The starting design was a 65-residue helical minibinder that laid its second and third helices, and the loop between them, across the strands of UPF0311 protein EOP39_02145 from Pseudomonadota.

Target sequence: MHLFSRRSTLLLCLSALLSCATARAADAPPPGPQTEFAFEEVVTLSPAVQVGRTAQGHRQYIPITGGHFKGPRIKGRVLPGGWDWQLVRPDGHVEIDASYMLQAEDGTVIHVHNRGTLFKQADGSFDIKTVADFEAPLGKHQWLSESRFIGTLGPAPEGEKGPAVLIRFYRLR

Starting binder sequence: MKSEASRLVEEFEELAKSTNLSPEARALLALARAMASGFDDDDDDDPDIVDFMRDALEYARRSAR

The predicted pose of the binder on its target:
């Protein structure tokens, strides 16, 4: 009886310590994905065009009328003729689904598909993040088509006529 | 007669003139302007649009203080 209790006590203590250490290490969140700033843009908007209430919620689109963008690897202008296909949901979230063209300084045209949800938070704030895909021609700007990007929303510089927003894109690594 | 959405944007703009809005609140104001300007004066506002704009304005008031 004495041999069994001493050895069993030691093994149980070691197992408990290992389980506790393992549980704490397993509970620590892993590092998040890395991001790298790609470019920012000012996007000018014109008045929303109302579709109205649909089976999905309140549907509208916001025409994109122009703007400009700049970053370490690319800069240029936002072409007119795009739009943001928005849905205001009954749960208070706003879905963004924008499609538009950029033109780099070298004349290259690049398509943007920027999608996301403005999540209304319990405290009344909004969490505004998007995911963007770019379709660029093969060559100098091809790197835009080889990654997923996250977008954020901020205020446009003062002096813009009518509504405008600042969008920043970050490449997911 | 102004739509409720337009009236809320006017309140938001007055707040922006009288206080220093956070960057997030100024971005929300830009979106609200675009959304509200799509309604005719005589249109009934969609409750979901009005609720969004009320929530955004309430957030802006708290973040300005």
């Amino acid at each position: 009886m004495h041999l069994f209790s001493r050895r069993s006590t030691l093994l149980l203590c070691l197992s408990a310590l290992l389980s506790c250490a393992t549980a704490r290490a397993a509970d620590a969140p892993p590092p998040g994905p890395q991001t790298e700033f790609a470019f920012e843009e000012v996007v000018t908007l014109s008045p929303a065009v109302q579709v109205g209430r649909t089976a999905q919620g309140h549907r509208q689109y916001i025409p994109i009328t122009g703007g400009h963008f700049k970053g370490p690897r690319i800069k240029g202008r936002v072409l007119p003729g795009g739009w943001d296909w928005q849905l205001v949901r009954p749960d208070g979230h706003v879905e963004i689904d924008a499609s538009y063209m950029l033109q780099a300084e070298d004349g290259t045209v690049i398509h943007v598909h920027n999608r996301g949800t403005l999540f209304k938070q319990a405290d009344g704030s909004f969490d505004i993040k998007t995911v963007a895909d770019f379709e660029a021609p093969l060559g100098k700007h091809q790197w835009l088509s080889e990654s997923r990007f996250i977008g954020t929303l901020g205020p446009a510089p003062e002096g813009e006529k009518g509504p405008a927003v600042l969008i920043r894109f970050y490449r997911l690594r | 007669m102004k739509s409720e959405a337009s009236r809320l944007v006017e309140e938001f703009e007055e707040l922006a003139k009288s206080t220093n809005l956070s960057p997030e609140a100024r971005a929300l104001l830009a979106l609200a302007r675009a959304m509200a300007s799509g309604f005719d004066d005589d249109d009934d506002d969609d409750p979901d649009i009005v609720d969004f704009m009320r929530d955004a304005l309430e957030y802006a008031r708290r973040s300005a203080r």

All structures and binding outcomes described here were computed, and none was measured.

On binder helix 2, P23 and R26 rested on target P155, A27 and L31 on target L153, and L28 on target F126, while A34 made a backbone hydrogen bond with target A48. In the loop, F39 lay against target Q50 and H58, and D46 bonded to target R53 and H58. Helix 3 set D48 against target R53, I49 against H58 and V88, F52 against V94 and F126, and D55 against K120. Each trial modified the best design so far, the parent.

With S37H+P47L, the binder was predicted to hold the target less firmly. Binder S37 had leaned on target P47, while the binder's own P47 only grazed target R53. The variant could not be placed reliably, so its contacts offered no explanation.

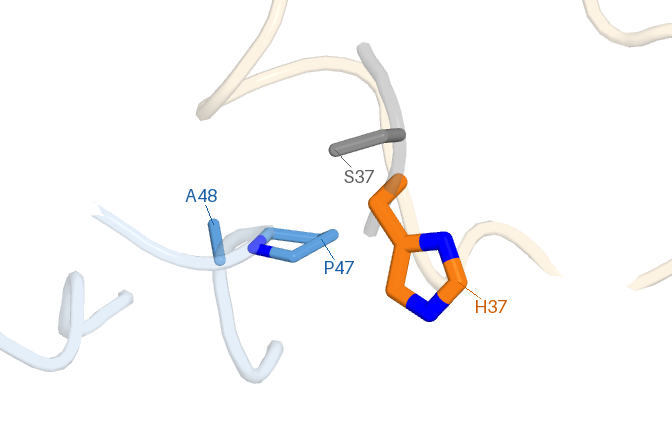
S37H near target P47 and A48, with the old side chain gray, the new one orange and target residues blue. Here and below, any dashes link polar atoms that lie close in one sampled model; some don't hold up in repeat predictions, and the text doesn't count them.

The A34W+D46E variant sharply reduced modelled binding. Binder A34 had sat against target I62 and P163, and D46 had bridged to target R53. Tryptophan may have crowded a close backbone approach, but no dependable pose emerged and either swap could have been responsible.

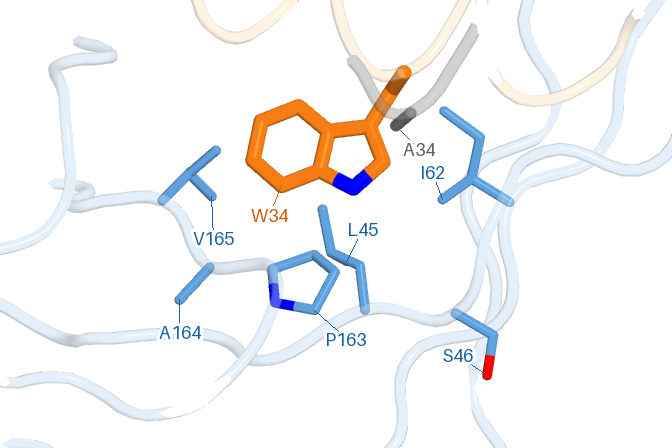
A34W among target L45, S46, I62, P163, A164 and V165.

Introduced into the parent, S37L+I49R produced a predicted loss in binding. Arginine brought a charge to where binder I49 had packed against target H58 and V88, plausibly a poor trade. Again the placement was uncertain, and the loop swap may have contributed.

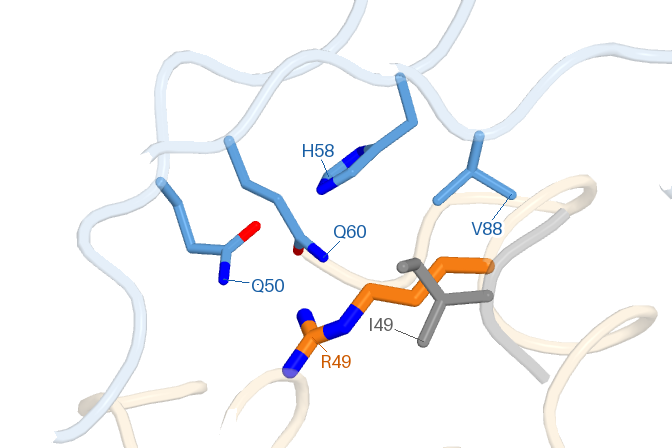
I49R with target Q50, H58, Q60 and V88.

Computed affinity following D48L+I49V turned out higher. Binder position 48 gave up its salt bridge, and the leucine packed against target R53, G57 and P90. The smaller V49 kept target H58 but let go of V88, and binder Y59 gained target F126. Nonpolar packing may have been worth more here than an ion pair, though the swaps were not separated. This variant became the parent.

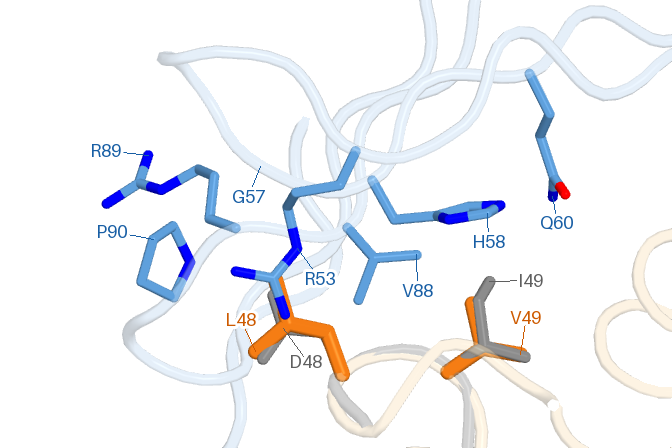
D48L+I49V with target R53, G57, H58, V88 and P90.

F39Y was classed as roughly neutral for predicted affinity. The binder's ring stayed on target Q50 and left H58, and the added hydroxyl found no evident partner. The parent kept its phenylalanine.

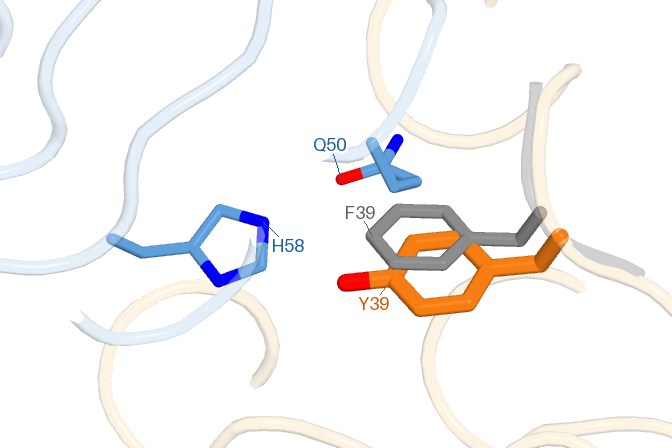
F39Y beside target Q50 and H58.

The effect of R26K+F52E on modelled binding was severely detrimental. Binder K26 still lay on target P155, but E52 abandoned target V94 and F126 for V88, G92 and a salt bridge with K120. Binder A56 and Y59 also lost target F126. The likelier cause was a carboxylate replacing a ring on a hydrophobic patch, although R26K was not tested alone.

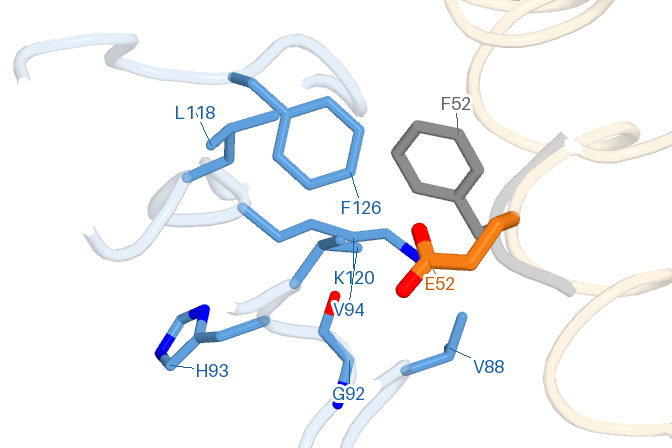
F52E with target V88, G92, V94, K120 and F126.

With A27L, the binder was expected to grip the target more firmly. Leucine kept alanine's partners, target L153 and G154, and presumably covered that nonpolar stretch of strand more fully. Elsewhere, binder L48 reached target V88 and binder F52 reached target L118, while binder A56 left target F126. The swap was carried forward.

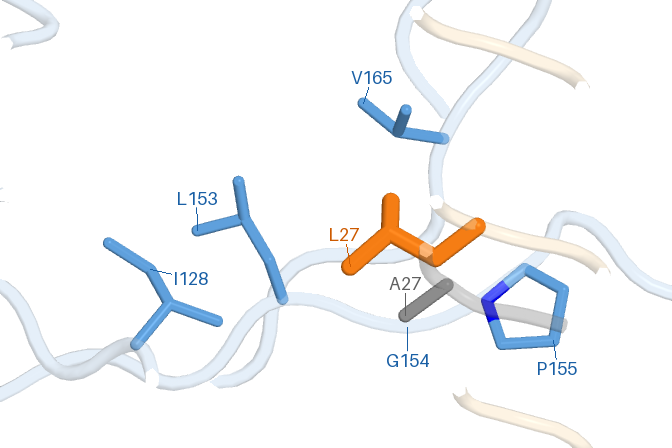
A27L among target I128, L153, G154, P155 and V165.

Relative to this new parent, E24T+A30P reduced predicted binding. Binder T24 picked up target F126, where glutamate had made no lasting contact, and P30, like alanine, only brushed target A164. Binder F39 lost target H58, and L48 lost target V88. Proline within helix 2 may have distorted the binder enough to outweigh the new contact.

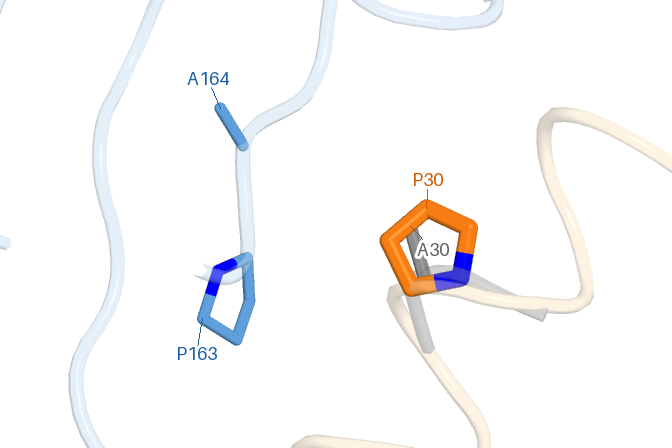
A30P near target P163 and A164.

Put into the parent, S37F+V49W produced a large loss in computed binding. Binder F37 stayed on target P47 and added a hydrogen bond from its backbone to target Q50. W49 stayed on target H58, but its neighbour L48 lost target H58 and V88. That suggested crowding by the tryptophan, without clearing the phenylalanine.

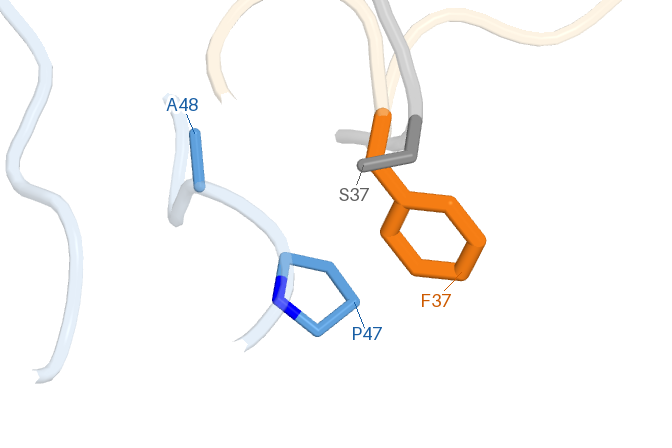
S37F beside target P47 and A48.

Predicted affinity after L48Q came out lower. The binder's leucine had spread across target R53, G57, H58, V88 and P90. Glutamine kept the P90 packing and hydrogen-bonded to the H58 backbone, while binder M35 lost target Q60. The polar bond apparently did not repay the lost packing.

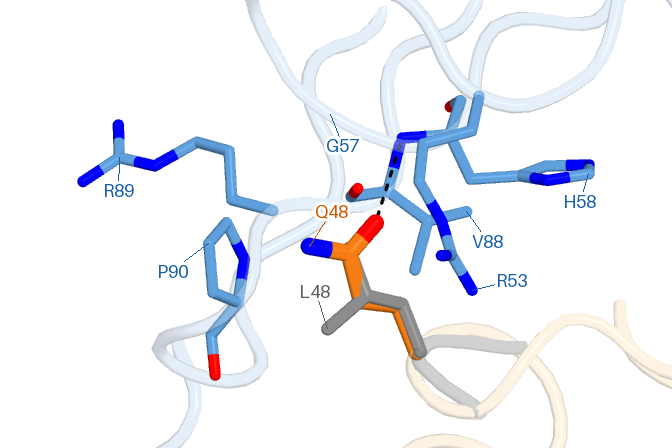
L48Q with target R53, G57, H58, V88 and P90.

L28F+D46Y was predicted to be strongly affinity-reducing. Binder F28 kept target F126 and added S125. Y46 lay against target Q50, G52 and H58, but forfeited aspartate's salt bridge to R53 and hydrogen bond to H58, and binder L48 also slipped off target R53. Losing that polar anchor was a plausible cause, though L28F could have shared the blame.

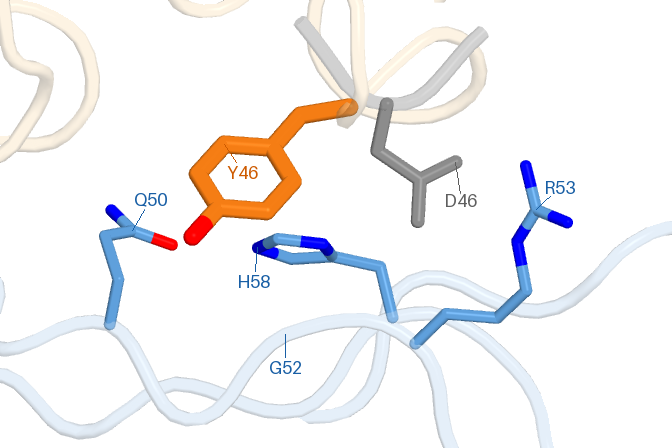
D46Y among target Q50, G52, R53 and H58.

The modelled effect of S37N+Y59T on binding was unfavorable. Binder N37 added hydrogen bonds with target A48 and Q50. T59 bonded to the backbone of target G124 but lacked tyrosine's contact with F126, and binder D55 shifted its packing from target K120 to F126. The extra hydrogen bonds may not have made up for the missing ring.

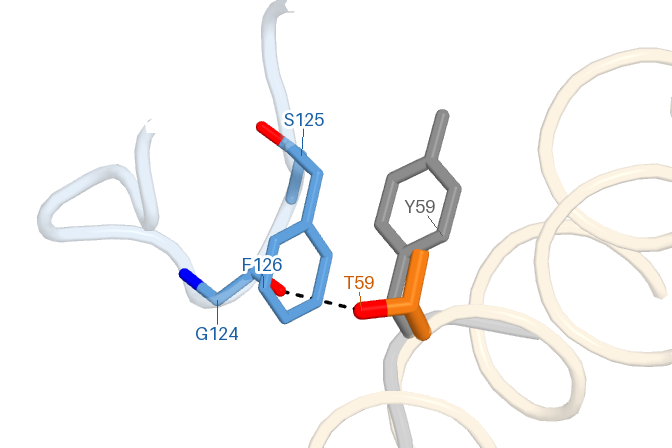
Y59T beside target G124, S125 and F126.

With R26I+A34Y, the binder was predicted to hold on less tightly. Binder I26 remained on target P155. Y34 reached target L45, P163 and the A164 backbone, but gave up alanine's backbone hydrogen bond with target A48. This trial alone could not apportion the loss.

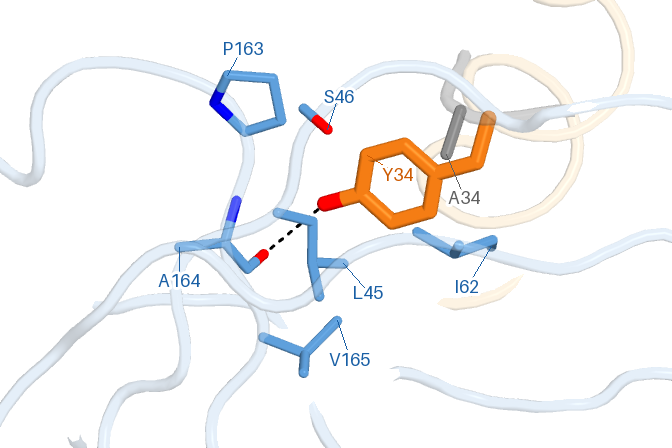
A34Y with target L45, I62, P163 and A164.

The D46E+V49F variant weakened computed binding. Binder E46 preserved the salt bridge to target R53 but not the hydrogen bond to H58. F49 still touched target H58, while binder L48 lost both H58 and V88, as it had beside tryptophan. Either the longer acid or the bulkier ring could have upset this corner.

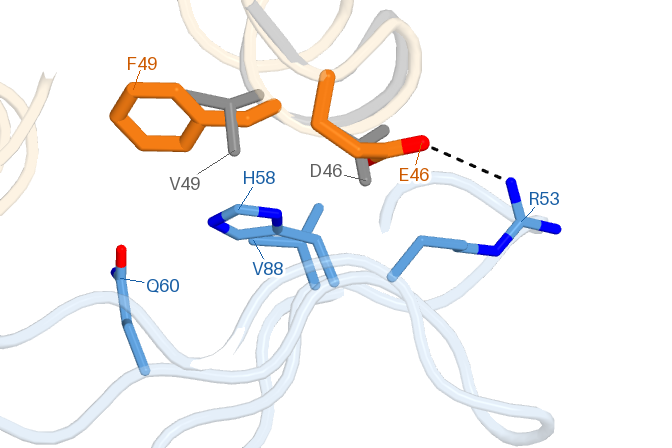
D46E+V49F with target R53, H58, Q60 and V88.

Introduced alone, R26I produced a loss in predicted binding. The contact with target P155 survived, while binder F52 lost target L118 and Y59 lost target F126. The local contacts did not explain the result, though a β-branched residue generally suits a helix less well than arginine. The earlier loss with R26I+A34Y therefore need not have come from the tyrosine.

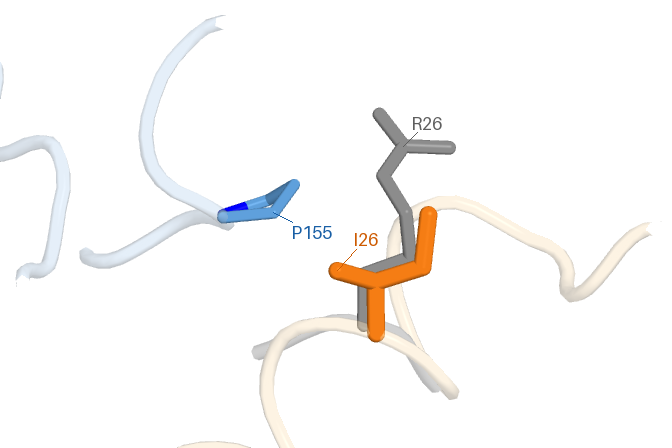
R26I beside target P155.

Modelled affinity following P47Y+F52Y turned out far lower. Binder Y47 gained a contact with target R53, but Y52 kept only target V94, losing L118 and F126. A hydroxyl may have been unwelcome on that hydrophobic patch, or replacing the proline may have altered the start of helix 3.

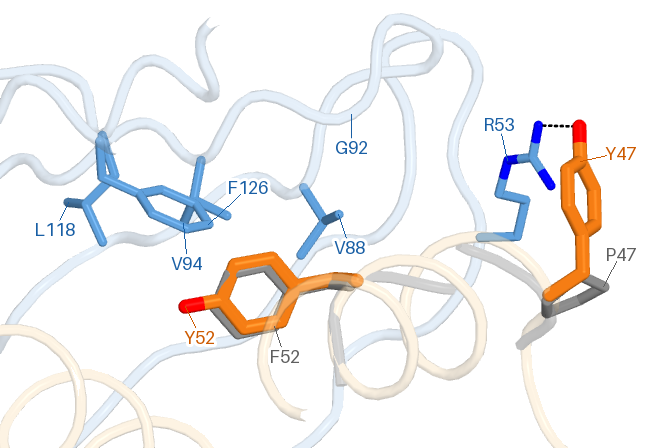
P47Y+F52Y with target R53, V88, V94, L118 and F126.

L48E fell among the swaps predicted to reduce affinity. The glutamate formed a salt bridge with target R53 and touched V88, R89 and P90, but lost leucine's contacts with G57 and H58. Binder D46 meanwhile lost its own bridge to R53, so the acids seemed to compete for the same arginine.

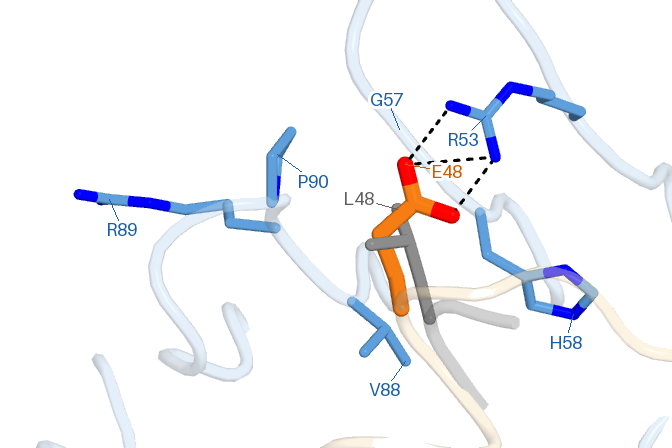
L48E with target R53, G57, H58, V88, R89 and P90.

The effect of R33Q+S37G on predicted binding was favorable. Binder Q33 settled on target P163, where arginine had found no stable partner. G37 gave up serine's contact with target P47 and hydrogen-bonded through its backbone to target Q50. Binder L27 gained target P155 and A34 gained target L45, although F52 lost target L118 and Y59 lost target F126. Glycine may have eased the turn out of helix 2, but the Q50 bond had also appeared in losing variants, and neither swap was isolated. Both were kept.

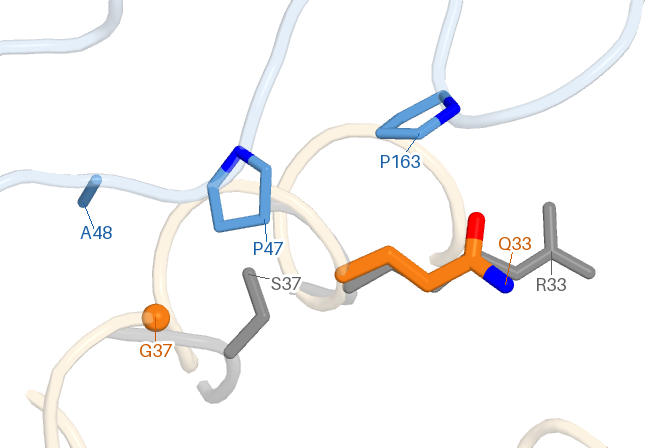
R33Q+S37G near target P47, A48 and P163.

The best design overall thus carried A27L+R33Q+S37G+D48L+I49V. It was predicted to bind far better than the start, with a confidently modelled interface.

Final binder sequence: MKSEASRLVEEFEELAKSTNLSPEARLLLALAQAMAGGFDDDDDDDPLVVDFMRDALEYARRSAR

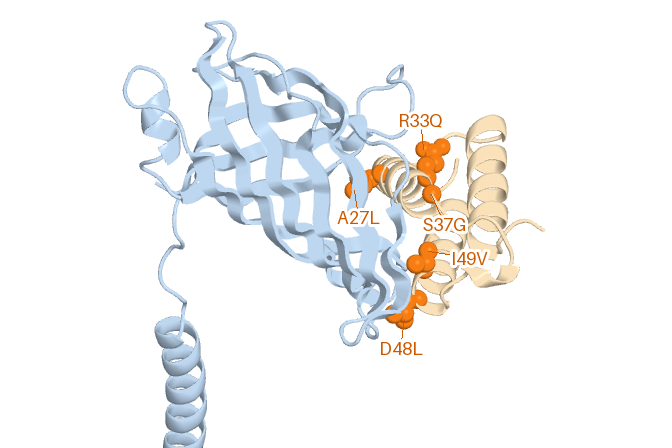
The whole final complex, with the target pale blue, the binder pale orange and side chains that differ from the start as orange spheres.

Taken together, the predictions favored nonpolar packing around a polar anchor. Single swaps gave the clearest support for leucine at binder position 27, over target L153 and G154, for leucine at 48, between target R53, H58, V88 and P90, and for arginine rather than isoleucine at 26. Paired swaps pointed less firmly to aspartate at binder position 46 for target R53 and H58, phenylalanine at 52 for target V94 and F126, and tyrosine at 59 near target S125. They also favored glutamine at binder position 33 together with glycine at 37, and the best design retained a small alanine at 34 and a compact valine at 49. On the same evidence, the things to avoid in the binder were polar or acidic residues at 48 and 52, bulk or charge at 49, larger side chains at 37 and 46, and proline inside helix 2. A new hydrogen bond or salt bridge seldom improved predicted binding when it came at the cost of packing.